# Tuning a minibinder against an EthD domain-containing protein

The site on this EthD domain-containing protein from Cristinia sonorae posed a mixed chemical problem. A strand offered backbone groups for hydrogen bonding, while aromatic and aliphatic side chains lay interspersed with arginines, lysines and glutamates. A binder had to cover the nonpolar surface while accommodating those charges.

Target sequence: MPPPAYLLVFSEPGEKVTQDLFDDWYDNEHVPARVATSTFSSWVRLEAIDGQKPRFGAAYDLSSFEETRGPPYTTLWETQSDREKRIFVESELFDRRMYELYDQSPTHAPSALFDKNAAAPIMVFRGVDVKEEAEGEFIKWWLEEHVPLLSKVPGWVRSRMFVLKESGYRGVEADKQTRVPTKFMGVHEWTNADFEGHPEYKASLETPWREQVMKSLIGSERRVFKLLRQWGREE

Starting binder, 75 residues: MLRLLRRRRRLRLLRFEYGGQVYYVLYDRSNYPDIYIYDPEGRTLFFHRNEGPLDEEEILRLARELIELFERLPV

The two are predicted to dock like this:
């Protein structure tokens, strides 16, 4: 069976798309079309709390990457409205990434705070590229030390590792983007924004093994979002 | 783009045309080639990680398919 996929889109409406238009389109047209599409199994909108752009996110669990190559997923393009077409052209940026769940992730069970029907209030996206020869040790460290230590931090919900499959840009600034997202993406879920203030969190960043792994780092990104809205299917 | 070429000796850069425009595809000749498609100014337009080995003719065919797919890919 192919691994689950994860669609992650960071977006910035910019000066040509008003906040009201952007929110109305996302909430009442764009995400509902994806709720109605069997490829998808979860839907959230997110807002940055890290002071960085793009300010908005959307994240979706999908059945597989391969299912993005045919109907019903591809029907979404065929049925998009005129305003959706304009929003993708006129917004400052859409940064679209498709990932696959890493084979052995999660190896650490979600905490008792995890609820499959309720998205976590805080999501951290921690992207990592390391030297090719160090990828095995990075993954081993992440699975065997990093997540176990994070799991001791009050408010930890779960952590999943994803591997980048595909990415691209839309919008006014699309032609100015020169960077591909990192190969590895850790997605960490928390019950509150104060997770960084705990001594357990600080301890997770101060280990000899982490210090060694970080010597192989060649690229990274880190984003912190709060949940704006979650969707579900009526059944 | 030039940085990736200098760092990895197995990377290949191919120039091709699609829809009257010149593009470049940078790819890794490994069993699971990472594919980067750039416009003439060297900016990244699209990234795709392929499953399985591809020869040069297959890479060029895929690159053209990916440009067309990217235009129609739901966001």
């Amino acid at each position: 069976m192919p691994p689950p996929a994860y669609l992650l889109v960071f977006s910035e409406p910019g000066e040509k798309v008003t906040q009201d238009l952007f929110d109305d389109w996302y909430d009442n047209e764009h995400v509902p079309a994806r709720v109605a599409t069997s490829t998808f199994s979860s839907w959230v909108r997110l807002e940055a709390i890290d002071g960085q752009k793009p300010r908005f996110g959307a994240a979706y669990d999908l059945s597989s990457f391969e299912e993005t190559r045919g109907p019903p997923y591809t029907t979404l393009w065929e049925t998009q409205s005129d305003r959706e077409k304009r929003i993708f052209v006129e917004s400052e940026l859409f940064d679209r990434r498709m990932y696959e769940l890493y084979d052995q992730s999660p190896t650490h069970a979600p905490s008792a705070l995890f609820d499959k029907n309720a998205a976590a209030p805080i999501m951290v996206f921690r992207g990592v590229d390391v030297k090719e020869e160090a990828e095995g040790e990075f993954i081993k460290w992440w699975l065997e030390e990093h997540v176990p230590l994070l799991s001791k931090v009050p408010g930890w919900v779960r952590s999943r590792m994803f591997v980048l499959k595909e990415s691209g840009y839309r919008g006014v600034e699309a032609d100015k983007q020169t960077r591909v997202p990192t190969k590895f993406m850790g997605v960490h879920e928390w019950t509150n924004a104060d997770f960084e203030g705990h001594p357990e969190y600080k301890a997770s960043l101060e280990t000899p093994w982490r210090e060694q792994v970080m010597k192989s780092l060649i690229g990274s990104e880190r984003r912190v979002f709060k949940l704006l809205r979650q969707w579900g299917r009526e059944e | 783009m030039l940085r990736l070429l200098r760092r990895r000796r197995r990377l290949r850069l191919l120039r091709f045309e699609y829809g009257g425009q010149v593009y470049y595809v940078l790819y890794d000749r490994s069993n699971y080639p990472d594919i980067y498609i750039y416009d003439p100014e060297g900016r990244t337009l699209f990234f795709h990680r392929n499953e399985g080995p591809l020869d040069e003719e297959e890479i060029l065919r895929l690159a053209r398919e990916l440009i067309e797919l990217f235009e129609r890919l739901p966001v």

Every structure here was modeled, and every verdict on binding was a prediction drawn from the modeled interface rather than a measurement. Each step made one change to the binder and was compared with the template, meaning the best design up to that point.

## Step 1: R49D

With R49D, in the binder's fourth strand, predicted affinity decreased sharply. Arg49 had hydrogen-bonded to the backbone of target Leu164, paired its own backbone with target Lys165, and rested against Lys165 and Lys183. Aspartate held no lasting contact, and the binder shifted, with its Phe46 now pairing with target Ser167. Although an acid might seem suited to neighboring lysines, this one was probably too short to replace arginine's packing, and aspartate is also a poor strand former.

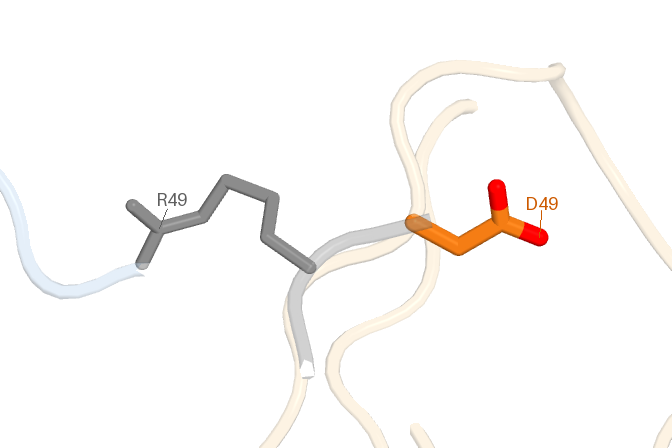
R49D, with the old binder overlaid on the new pose, the old side chain gray and the new one orange; target residues, blue in close-ups, are too distant to appear here. The close-ups each come from a single predicted structure, whose polar contacts are dashed; the discussion ignores those that don't recur across predictions.

## Step 2: L69E

L69E, in the second helix, was predicted to impair binding severely. Binder Leu69 had lain against target Arg69. Glutamate could in principle have formed a salt bridge there, but the complex could not be modeled reliably, so the contacts gave no explanation.

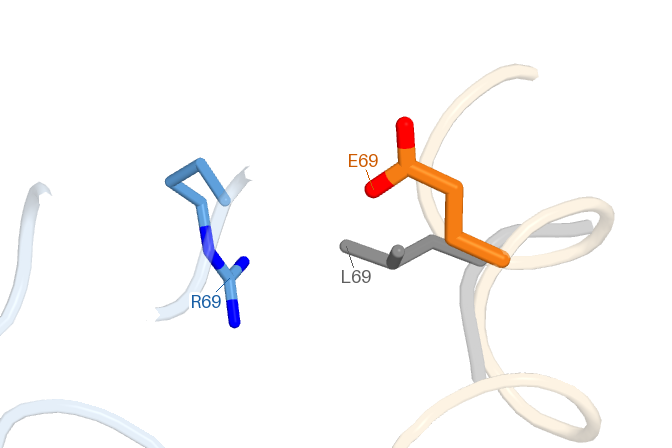
L69E beside target Arg69.

## Step 3: F46L

The fourth-strand change F46L was expected to give a much weaker binder. Phe46 had covered target Glu166 and Ser167, whereas leucine only grazed Ser167 and Gly168. Farther away, binder Glu71 and Pro74 lost their contacts with target Trp77. A broad, flat ring apparently fitted this stretch of target strand better than a smaller, branched side chain.

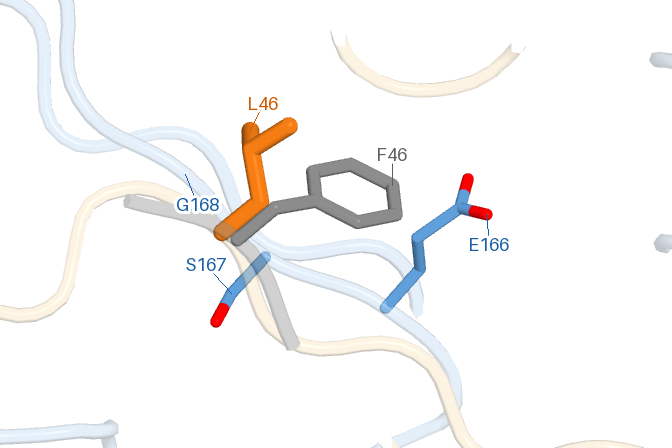
F46L with target Glu166, Ser167 and Gly168.

## Step 4: L73F

Predicted affinity fell steeply with L73F, in the binder's C-terminal tail. Leu73 had leaned on target Arg96 and hydrogen-bonded through its backbone to target Arg170. The phenylalanine variant had no trustworthy placement on the target, so crowding by the larger ring remained only a guess.

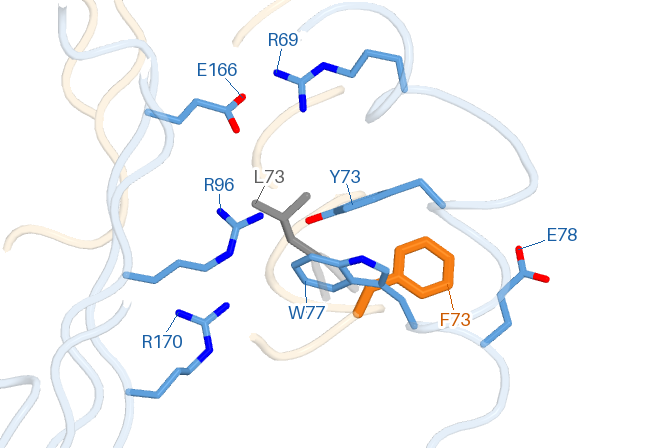
L73F among target residues including Tyr73, Trp77, Arg96 and Arg170.

## Step 5: V75L

V75L, at the binder's last residue, was predicted to impair binding. Val75 had nestled among target Val9, Phe88, Phe94, Arg96 and Arg170, with its backbone hydrogen-bonded to His30 and Arg34. Leucine kept most of the packing but lost Val9 and those hydrogen bonds. Giving up contacts without gaining any may explain the decline.

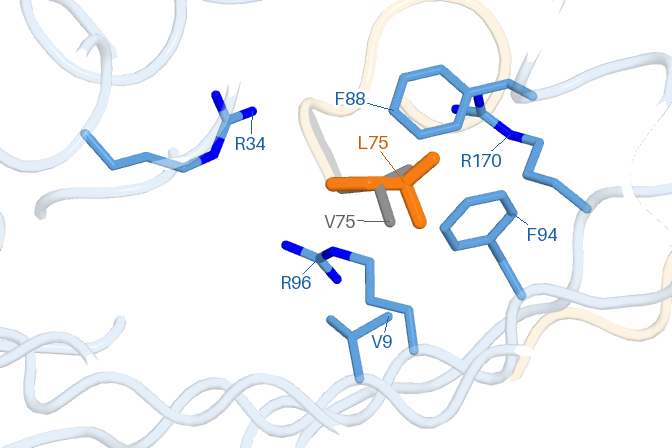
V75L with target Val9, Arg34, Phe88, Phe94, Arg96 and Arg170.

## Step 6: P74Y

The tail change P74Y caused a large decrease in predicted affinity. Pro74 had fitted against target Tyr73, Leu76 and Trp77, with backbone hydrogen bonds to Tyr73 and Arg96. Tyrosine engaged only Arg96, and binder Phe46 and Leu69 lost their packing as well. Proline's compact, rigid ring probably both suited this surface and set the path of the tail.

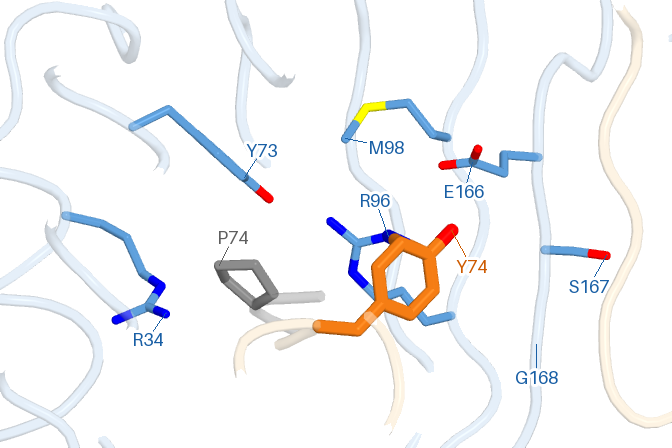
P74Y with nearby target residues including Arg34, Tyr73, Arg96 and Met98.

## Step 7: R8F

With R8F in its first helix, the design was expected to be a weaker binder. Arg8 had touched target Glu132, while phenylalanine found no consistent partner. Removing a positive charge near that acid may have cost some electrostatic attraction.

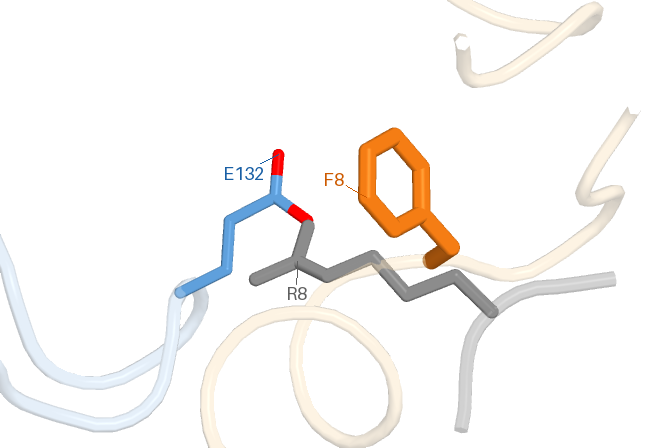
R8F near target Glu132.

## Step 8: V75E

V75E was predicted to impair binding greatly. The terminal glutamate formed a salt bridge with target Arg170 and still touched Phe88 and Arg96, but it lost valine's contacts with Val9 and Phe94 and the backbone bonds to His30 and Arg34. Binder Phe70 also stopped packing against target Arg170. The ion pair seemingly could not repay the cost of placing a carboxylate in a partly nonpolar pocket.

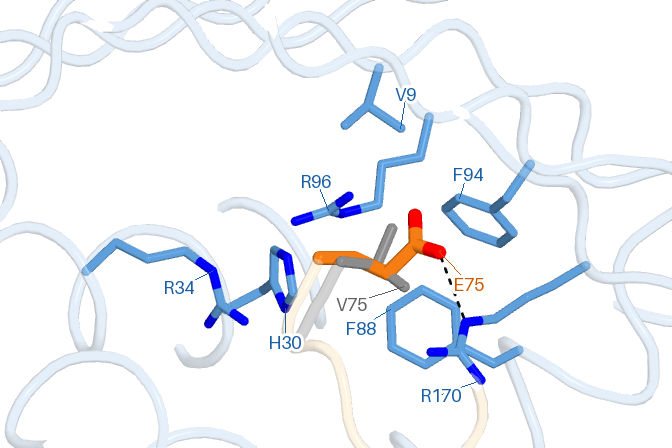
V75E among target residues including His30, Arg34, Phe88, Phe94 and Arg170.

## Step 9: F47W

Predicted affinity dropped markedly with F47W, in the fourth strand. Phe47 had contacted target Leu164, Lys165, Glu166 and Val180 while pairing its backbone with Ser167. No dependable bound arrangement emerged for tryptophan. Its indole may have been too bulky, though no contacts were available to confirm this.

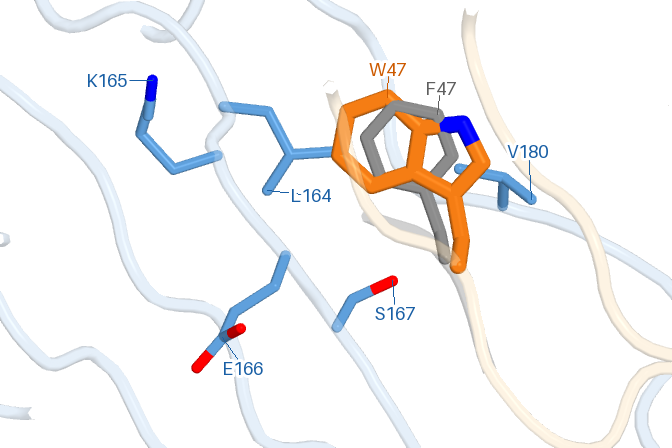
F47W with target Leu164, Lys165, Glu166, Ser167 and Val180.

## Step 10: T44F

T44F, in the loop before the fourth strand, was predicted to improve binding. Thr44 had hydrogen-bonded to the backbone of target Thr178, whereas phenylalanine settled against target Tyr169 and Val180. Binder Arg43 also lost its hydrogen bond to the backbone of target Asp175. Burying nonpolar surface plausibly outweighed these polar bonds, for which water competes. This design became the template.

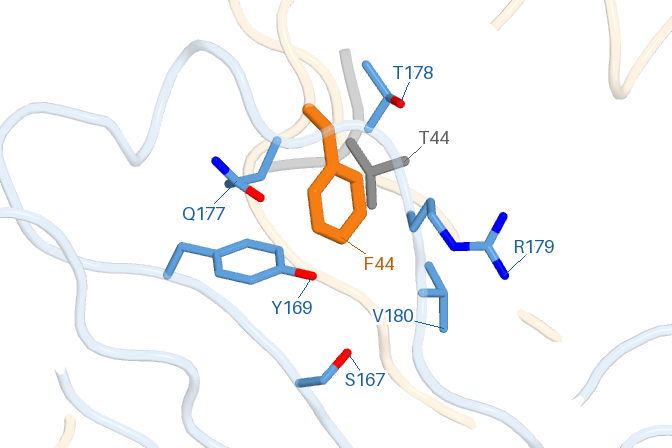
T44F with target residues including Tyr169, Thr178 and Val180.

## Step 11: R49Y

Adding R49Y to the Phe44 template was expected to yield a far weaker binder. Tyrosine preserved backbone pairing and packing with target Lys165 but lost arginine's hydrogen bond to the Leu164 backbone and its contact with Lys183. A new salt bridge between binder Arg8 and target Glu132 did not compensate. Together with R49D, this suggested that arginine's reach and hydrogen-bond donors mattered more than its repulsion from Lys183.

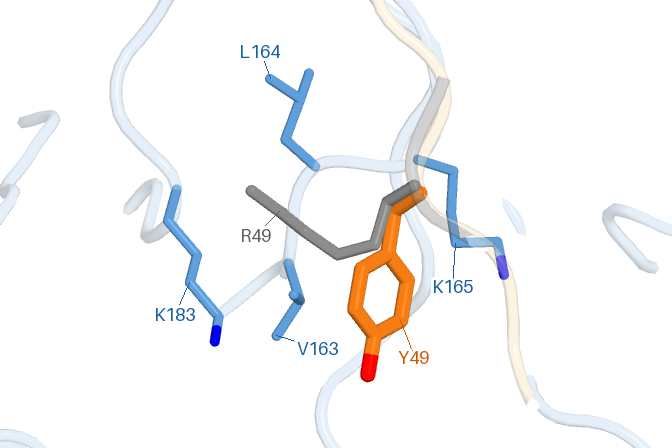
R49Y with target Val163, Leu164, Lys165 and Lys183.

## Step 12: F47R

F47R lowered predicted affinity substantially. Arginine retained the backbone pairing with target Ser167, touched Leu164 and Val180, and added a hydrogen bond to the Pro181 backbone. However, packing against Lys165 and Glu166 disappeared, as did the bond from binder Arg49 to target Leu164. Given the tryptophan result, the position seemed to favor a nonpolar ring of phenylalanine's size.

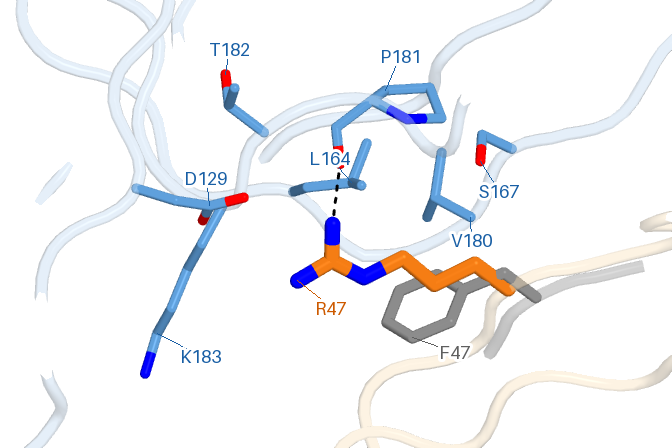
F47R with target residues including Leu164, Ser167, Val180 and Pro181.

## Step 13: R72T

R72T, at the end of the second helix, left predicted affinity essentially unchanged. Threonine lay against target Trp77 as arginine had, although binder Glu71 lost its backbone hydrogen bond to that residue. The packing apparently required neither length nor charge. The template kept Arg72.

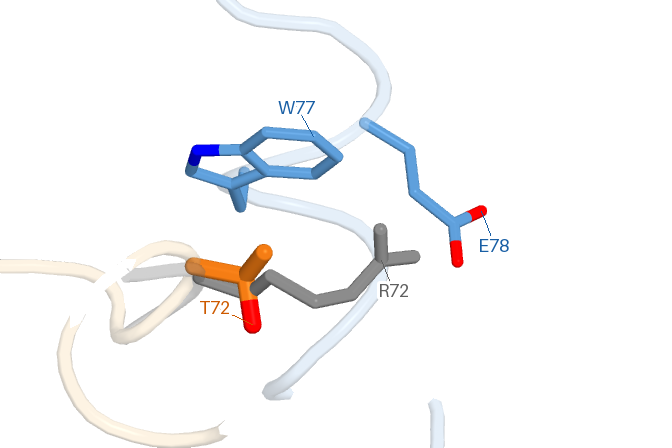
R72T beside target Trp77 and Glu78.

## Step 14: F70Q

With F70Q, also in the second helix, the design was expected to bind about as well as the template. Glutamine kept the backbone hydrogen bond to target Arg170 but gave up the ring's packing against Gly168 and Arg170, and binder Leu69 parted from target Arg69. Those contacts therefore seemed dispensable, which also suggested that lost packing alone had not caused the L69E result. Phe70 stayed in the template.

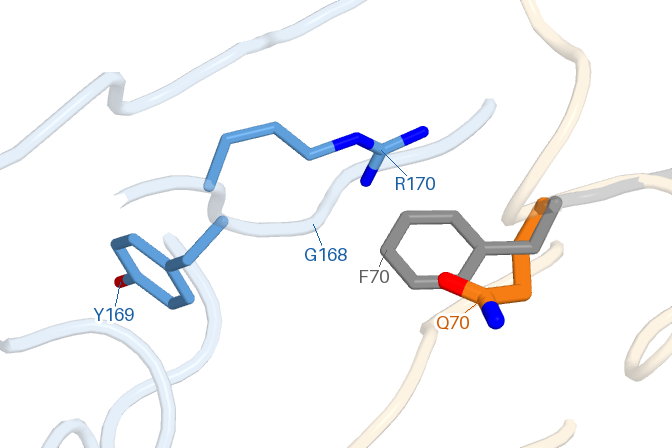
F70Q with target Gly168, Tyr169 and Arg170.

## Step 15: V75F

Predicted affinity increased with V75F, and the change was kept. Phenylalanine maintained valine's contacts with target Phe88, Phe94, Arg96 and Arg170 and extended to Gly168 and Tyr169. Like leucine and glutamate, it lost Val9 and the backbone bonds to His30 and Arg34, so these were evidently replaceable. The ring probably made up for them through wider coverage and a flat face suited to aromatic and arginine neighbors.

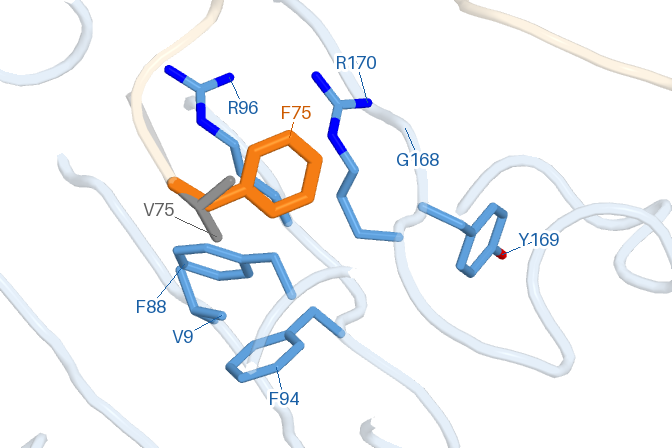
V75F with target Val9, Phe88, Phe94, Arg96, Gly168, Tyr169 and Arg170.

## The final design

The best design combined T44F and V75F. It had a confidently modeled interface and was expected to be a much stronger binder than the starting design.

Final sequence: MLRLLRRRRRLRLLRFEYGGQVYYVLYDRSNYPDIYIYDPEGRFLFFHRNEGPLDEEEILRLARELIELFERLPF

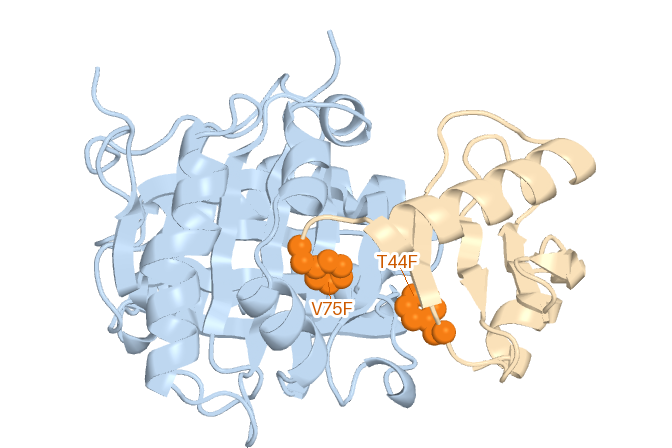
The whole final complex, with the target pale blue, the binder pale orange and the changed side chains, Phe44 and Phe75, as orange spheres.

## What this target wants from a binder

The predictions favored a binder strand paired with target Lys165 and Ser167, carrying phenylalanines at binder positions 46 and 47 and arginine at 49. An aromatic ring at binder position 44 extended this surface onto target Tyr169 and Val180. In the binder's tail, they favored Leu73 against target Arg96, Pro74 against target Tyr73, Leu76 and Trp77, and Phe75 in the pocket lined by target Phe88, Phe94, Arg96 and Arg170. Arginine was preferred to phenylalanine at binder position 8, while positions 70 and 72 tolerated the polar replacements tried.

The predictions disfavored acids at binder positions 49, 69 and 75, despite nearby positive charges on the target. They also went against leucine at 46 or 75, tryptophan or arginine at 47, and the aromatic rings tried at 49, 73 and 74. Added rings improved predicted binding only where they reached new nonpolar surface and left the rest of the interface largely intact.